# A nanobody against a DUF4286 protein, swap by swap

The starting design is a 122-residue nanobody that, as modelled, finds no settled way to sit on its target, a DUF4286 domain-containing protein from Bacteroidota. Every structure and binding effect here is computed, and nothing has been measured.

Target sequence: MILYNVTVNVESGVLEDWLNWMKSHHIPEIMSTGCFEEYKILRLINEDPEAQGQTFAVQYYAKSMGLVNDYLQNHAPAIAQKHIQRYMNRCVSFRTVLEEI

Starting nanobody: DVQLVESGGGLVQPGGSLRLSCAASGFTSIGPVMGWFRQAPGKEREFIGAILLRINMIWYAYSEKGRFTISRDNSKNTLYLQMNSLRPEDTAVYYCAAGVFGTWLASDYDYWGQGTLVTVSS

The predicted pose of the binder on its target:
């Protein structure tokens, strides 16, 4: 399994909206692409005391790197733009790709 | 207008060190992520590392682990790349980039500097 991981820091003022929107709209849209088998959303619980907001890992599991590449090339530009437009500077994220060994 | 200007490139001997700078101006609309890329002649633009400014999280390409260090000076709106133990294969144009999220993919960054040339040779 290939893990497409998105680490997201969410400003406290938008946290409730972000969680609701992620679960009801954004994650379902990503899953509907057919590139991923399942997802997890995890909260960082031992965060630096000076960190702003709250940090999450949103993890999408794919059967192959080819499926992750298909998502990134053919789906992500449009889907990620919706997240960017909705939250602007109030969220910041980083993408990583990991292999289950 | 967001502008990114790299500096500090030049000729250095193998085993040497060099510090690159990226000065950001028009920062009011710069995204929360800044990063370094490089491009050797005839090759694709290669990810070096990025910093998520809001949480001060730094992410490095595995191949550059231990030799290169990303840092910043908030009072000067400047991002740095400290390069140690330089090798001839590090010869490239080094680019600073900025965007709204971090990634290893150059196409996902919105703003780019003009680049600074680093040449590592005897």
């Amino acid at each position: 399994m290939i893990l497409y991981n998105v680490t997201v820091n969410v400003e406290s003022g938008v946290l409730e909206d972000w969680l609701n929107w992620m679960k009801s709209h954004h994650i379902p849209e990503i899953m509907s692409t057919g590139c991923f088998e399942e997802y997890k959303i995890l909260r960082l619980i031992n965060e630096d005391p000076e960190a702003q907001g709250q940090t999450f890992a949103v993890q999408y599991y794919a059967k192959s790197m080819g499926l992750v590449n298909d998502y990134l090339q053919n789906h992500a530009p449009a889907i990620a733009q919706k997240h960017i437009q909705r939250y602007m500077n109030r969220c910041v994220s980083f993408r990583t790709v990991l292999e289950e060994i | 207008d967001v502008q990114l200007v790299e500096s500090g490139g030049g000729l250095v001997q193998p085993g040497g060190s060099l510090r690159l700078s990226c000065a950001a101006s028009g920062f009011t609309s710069i995204g929360p992520v800044m990063g370094w890329f490089r491009q050797a002649p005839g090759k694709e633009r290669e990810f070096i590392g990025a910093i998520l400014l809001r949480i001060n999280m730094i992410w490095y390409a595995y191949s550059e682990k231990g030799r290169f260090t990303i840092s910043r000076d908030n009072s000067k709106n400047t991002l740095y790349l400290q390069m140690n133990s330089l090798r001839p294969e590090d010869t490239a144009v080094y680019y600073c980039a900025a965007g709204v999220f971090g990634t290893w993919l150059a196409s996902d960054y919105d703003y780019w500097g003009q680049g600074t040339l680093v040449t590592v040779s005897s």

Numbering runs straight along each chain, with no antibody scheme. Each mutant carries one swap in the nanobody and is compared with the template, the best design up to that point.

## CDR3 and the strand around target R95

The first mutant, T103S, removes a methyl group from a CDR3 threonine whose contacts cannot be assigned without a reliable pose. The calculation strongly favors it, and it becomes the template. The complex is now defined, with S103 against the target's R95. Both residues carry a hydroxyl, so the gain probably comes from serine's smaller size.

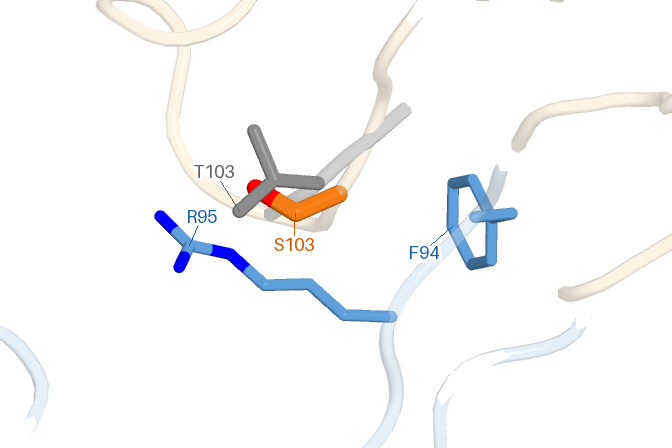
T103S beside target F94 and R95, with the old side chain gray, the new one orange and target residues blue. Only one of the repeated predictions is pictured each time, with dashes for its possible hydrogen bonds; the text counts only contacts that most of the models share.

S103W replaces that serine on target R95 with an indole. The predicted effect is strongly negative. The nanobody no longer docks convincingly, which suggests the ring has nowhere to go.

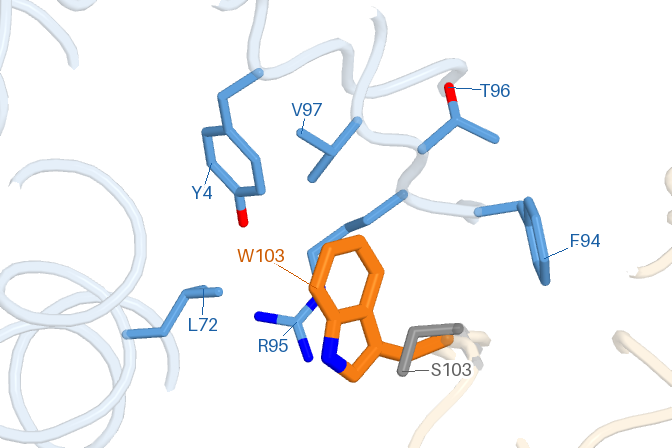
S103W with target Y4, L72 and F94 through V97.

Next door, W104 lies across the target's helical L72 and strand residues R95, T96 and V97. The W104V mutant is far less likely to bind, by the model. No dependable pose remains, plausibly because a short, branched side chain cannot span helix and strand as tryptophan does.

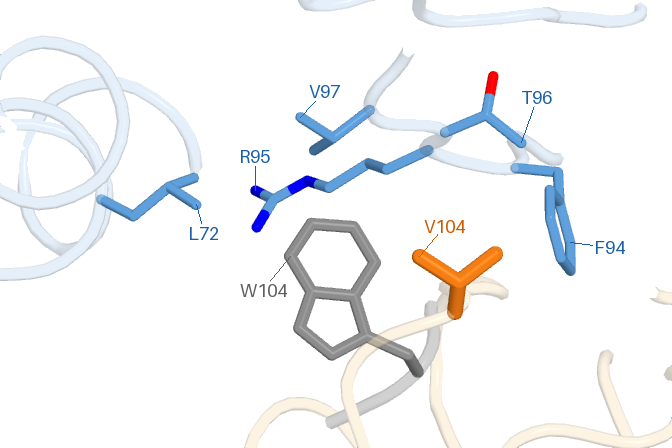
W104V with target L72 and F94 through V97.

## CDR1 position 30 and the middle of CDR3

In CDR1, I30 rests on the target's E11, R90 and V92, and I30E makes it acidic. The calculation is indifferent, so isoleucine stays. E30 lies against target Q52 instead, while the nanobody's R54 gains hydrogen bonds to the backbone of target N89 and R90. The lost packing and new bonds may roughly cancel.

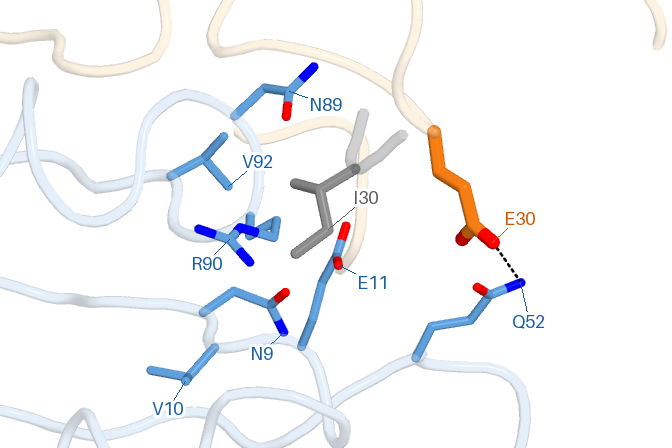
I30E amid target E11, Q52, N89, R90 and V92.

W104L puts leucine where the indole covers target L72 and R95 through V97. It is disfavored by the calculation. L104 meets only target F94, and the interface rearranges: the nanobody's F47 and L52 also reach F94, while CDR1 gives up contacts with target N89, V92 and F94. Taken with valine, this suggests that hydrophobicity is not enough without tryptophan's breadth.

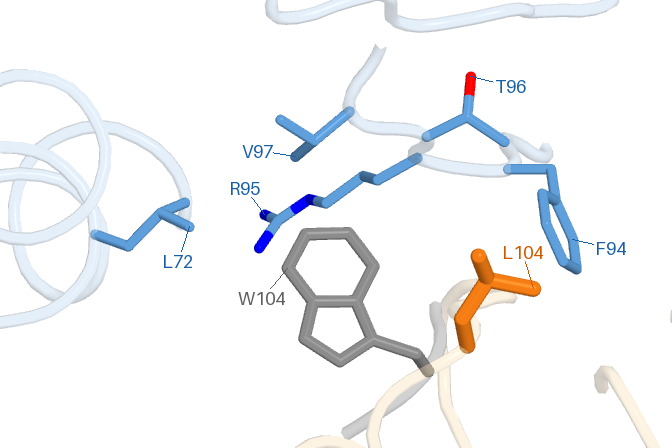
W104L with target L72, F94, R95, T96 and V97.

S103Y trades the serine against target R95 for a phenol. By the model, this mutant is much less likely to bind. Its placement becomes uncertain, and a hydroxyl at the far end of a ring is apparently no substitute for one close to the backbone.

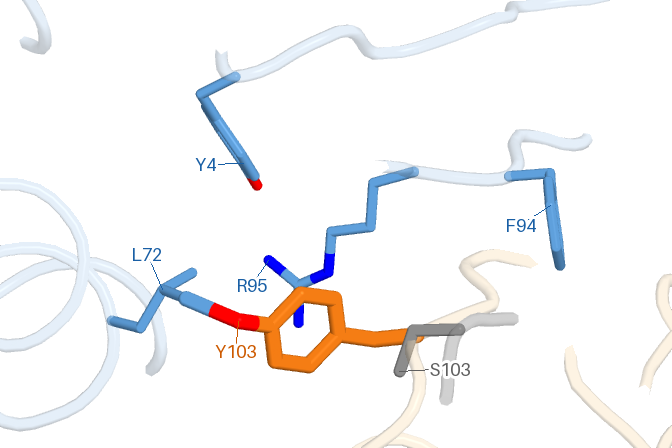
S103Y with target Y4, L72, F94 and R95.

I30G removes the side chain that touches target E11, R90 and V92. The predicted effect is positive, and the swap joins T103S in the template. G30 only grazes target Q52, but the nanobody's R54 gains a salt bridge to target E11 and a hydrogen bond to the N89 backbone. Glycine may clear the arginine's path to E11. Glutamate did not bring that bridge, perhaps because it puts another negative charge nearby.

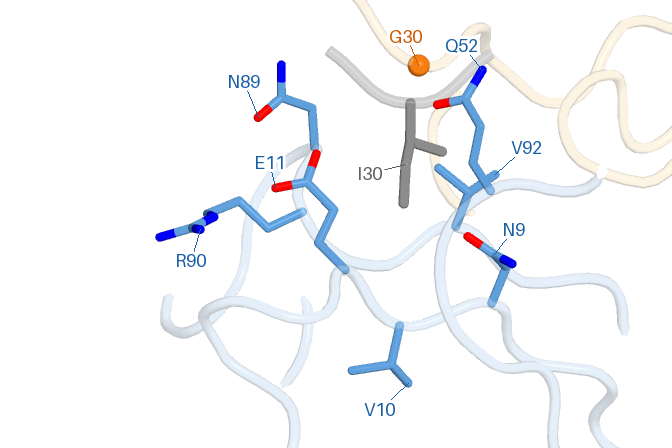
I30G amid target E11, Q52, N89, R90 and V92.

## CDR3 along target S93 to R95

S103N places a small amide where serine meets target R95. The calculation strongly disfavors it. N103 still lies against R95, so the contacts do not explain the drop, though a tight fit would.

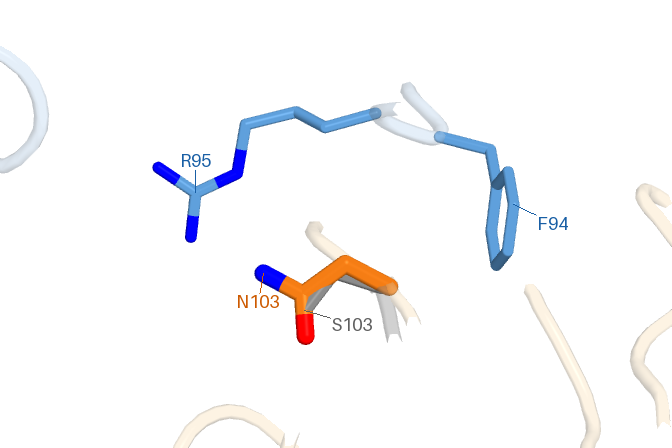
S103N beside target F94 and R95.

S103V makes the same neighbor of target R95 branched and nonpolar. The predicted effect is large and negative. No trustworthy pose emerges. Valine has threonine's shape without its hydroxyl, so it may pay for both extra bulk and lost polarity.

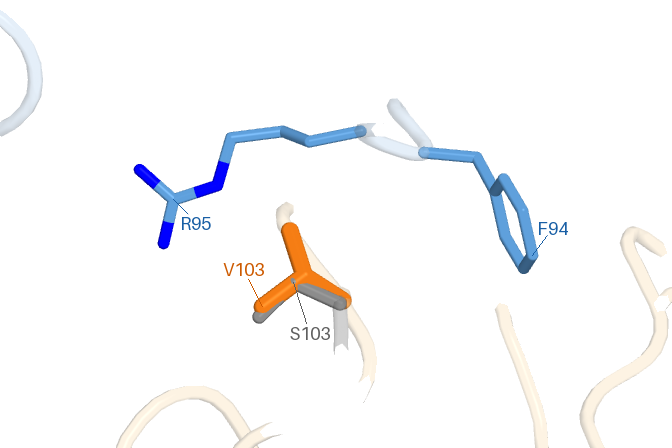
S103V beside target F94 and R95.

F101 leans on the target's S93 and R95, and F101S takes its ring away. The prediction is essentially unchanged, and the template keeps phenylalanine. S101 makes only glancing contact with target I84 and S93, so the ring's packing seems to bring little net benefit.

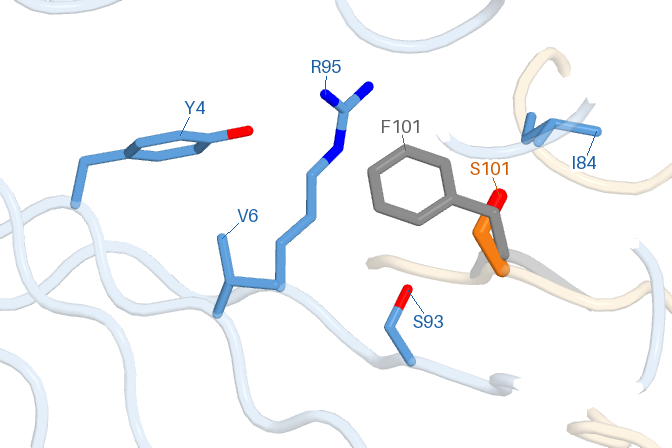
F101S with target Y4, V6, I84, S93 and R95.

S103Q offers target R95 a long, flexible amide in place of the serine it touches. The mutant is far less likely to bind, by the model. Q103 keeps the packing and even hydrogen-bonds to R95, while the nanobody's V100 takes over from V33 on target V92. The added bond apparently cannot repay the cost of housing a larger residue.

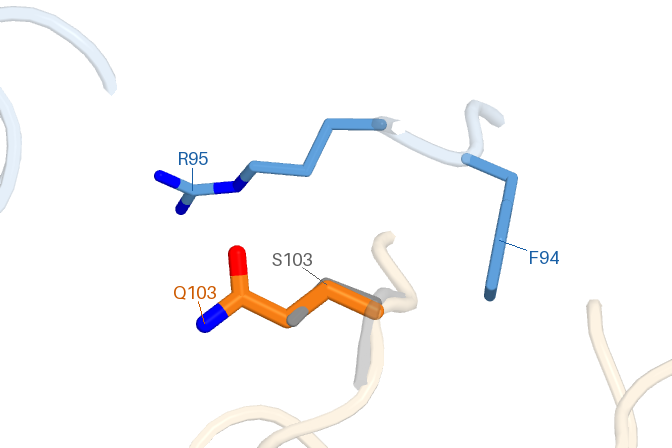
S103Q beside target F94 and R95.

G102 pairs with the target's strand through backbone hydrogen bonds to S93 and R95, and G102L gives it a side chain. The swap is heavily disfavored by the calculation. The bonds survive, but L102 now presses on target F94 and the nanobody's V33 loses that ring. Leucine may be crowding an occupied spot, or straining a backbone shape that suits glycine.

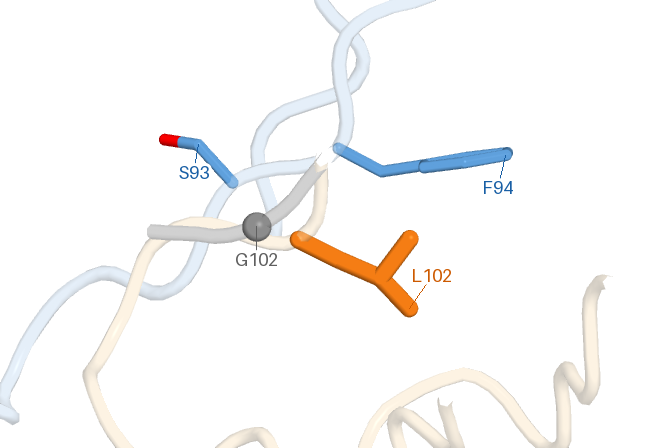
G102L beside target S93 and F94.

F101Q exchanges the ring on target S93 and R95 for a polar chain. The calculation favors it, and it is carried forward with T103S and I30G. Q101 only brushes target A80, I84, S93 and R95, while the neighboring V100 now settles on the target's helical I84. Glutamine may let the loop seat better than phenylalanine does while keeping reach that serine lacks, although such light contacts leave the reason uncertain.

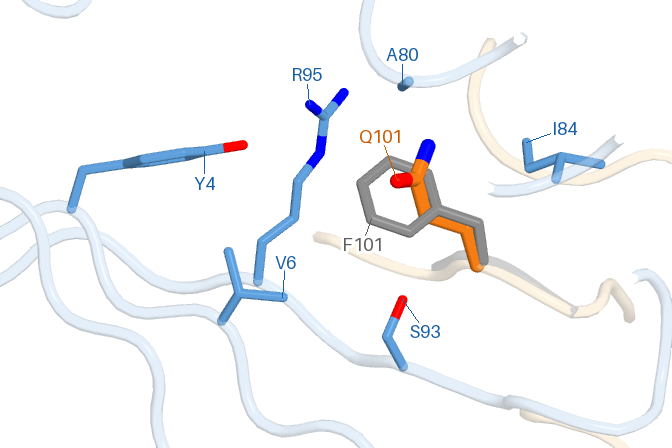
F101Q with target A80, I84, S93 and R95.

## The target's loops and central strands

S29G trims a CDR1 serine that just skims target Q52. The predicted effect is neutral, and serine is retained. G29 sits lightly by target N89, and the nanobody's Q101 closes onto target I84. This peripheral side chain seems to matter little.

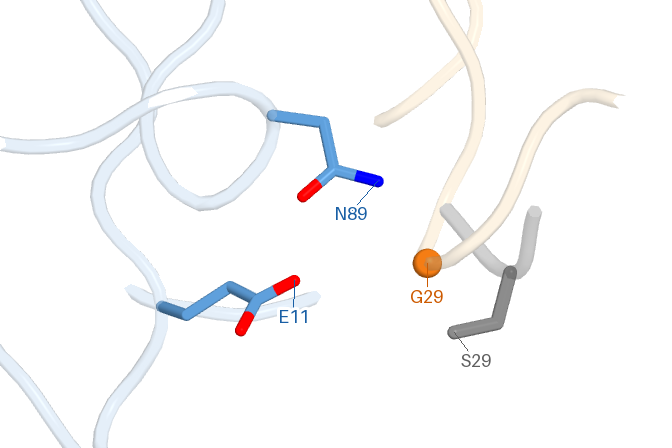
S29G near target E11 and N89.

S103T restores the starting threonine in place of the serine on target R95. The predicted effect is negative, though smaller than the gap between these residues in the starting background. T103 keeps the R95 contact, and Q101 again meets target I84. The contacts show no obvious loss, but the result fits a site with little room for an extra methyl.

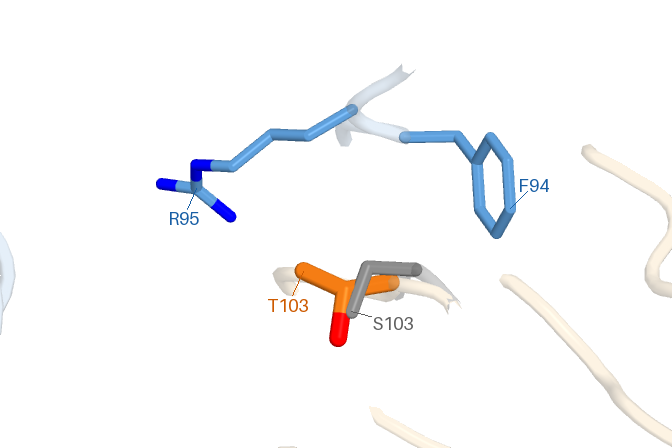
S103T beside target F94 and R95.

In CDR2, R54 forms a salt bridge with target E11, hydrogen-bonds to target N9 and the backbone of N89 and R90, and lies along N9 and V92. R54M is less likely to bind, by the model. M54 touches target N9 and Q52, and the nanobody's S29 picks up a hydrogen bond to target N89. Methionine has neither the charge nor the donors of a guanidinium group, which probably accounts for the loss.

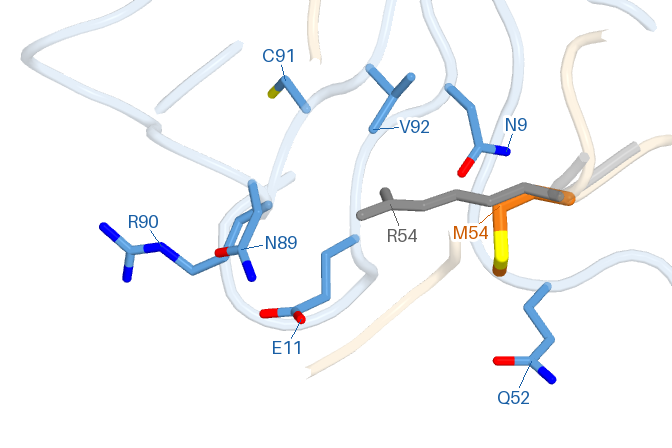
R54M amid target N9, E11, Q52, N89, R90 and V92.

G102F adds an aromatic ring to the glycine whose backbone pairs with target S93 and R95. The predicted effect is sharply negative. The model cannot place this mutant reliably. As with leucine, the likely trouble is a side chain where the backbones approach closely.

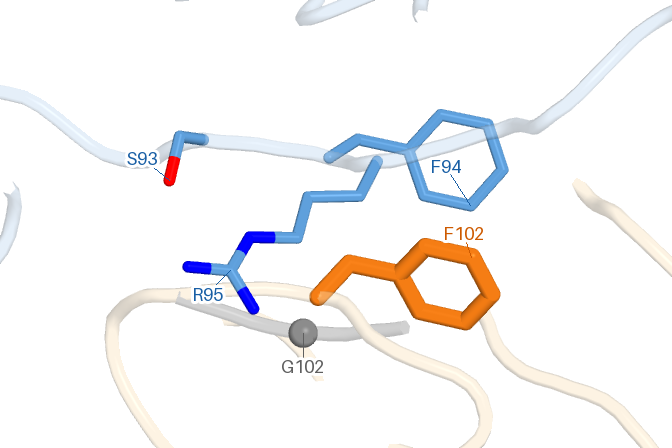
G102F beside target S93, F94 and R95.

The nanobody's I55 sits on the target's T55, and I55M makes it longer and unbranched. The calculation disfavors the swap. M55 keeps that contact and extends to target E47, while V100 replaces V33 on target V92. The cause is unclear from the contacts, but a flexible methionine may gain little by reaching an acidic loop residue.

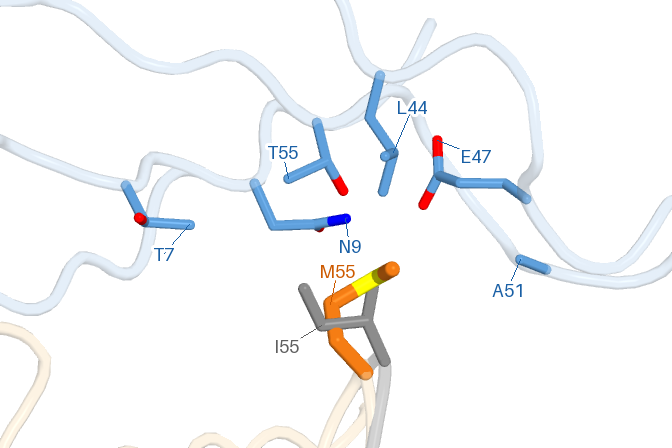
I55M with target T7, N9, L44, E47, A51 and T55.

## The interface as a whole

The best design carries T103S, I30G and F101Q. It is predicted to be far more likely to bind than the start, with moderate confidence in the modelled interface.

Final nanobody: DVQLVESGGGLVQPGGSLRLSCAASGFTSGGPVMGWFRQAPGKEREFIGAILLRINMIWYAYSEKGRFTISRDNSKNTLYLQMNSLRPEDTAVYYCAAGVQGSWLASDYDYWGQGTLVTVSS

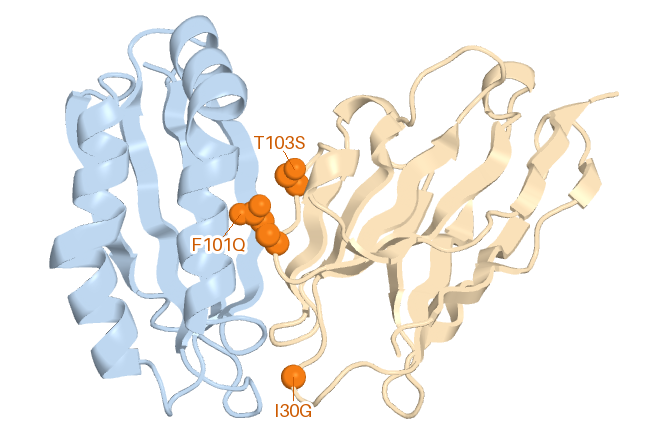
The final complex, with the target pale blue, the nanobody pale orange and the side chains that differ from the start as orange spheres.

The predictions favor a binder that lays CDR3 closely along the target's strand from V92 to V97. The backbones of V100 and G102 pair with that strand, W104 reaches from it to the target's L72, and D108 forms a salt bridge with target R95. The nanobody's V33, F47, A50, L52 and W59 supply a hydrophobic surface around target V92 and F94, although none of these five was varied.

Along this strand, the calculation prefers glycine at 102, serine at 103 and a broad tryptophan at 104. Position 101 needs no aromatic ring, and glutamine does best of those tried. Toward the target's loops, it prefers arginine at 54 for target E11 and the nearby backbone, glycine at 30, probably to leave that arginine room, and isoleucine over methionine at 55.

The predictions argue against bulky side chains at 102, anything larger than serine at 103, smaller aliphatic residues at 104 and loss of the polar network at 54. On this surface, a close backbone fit appears to count for more than an extra side-chain contact.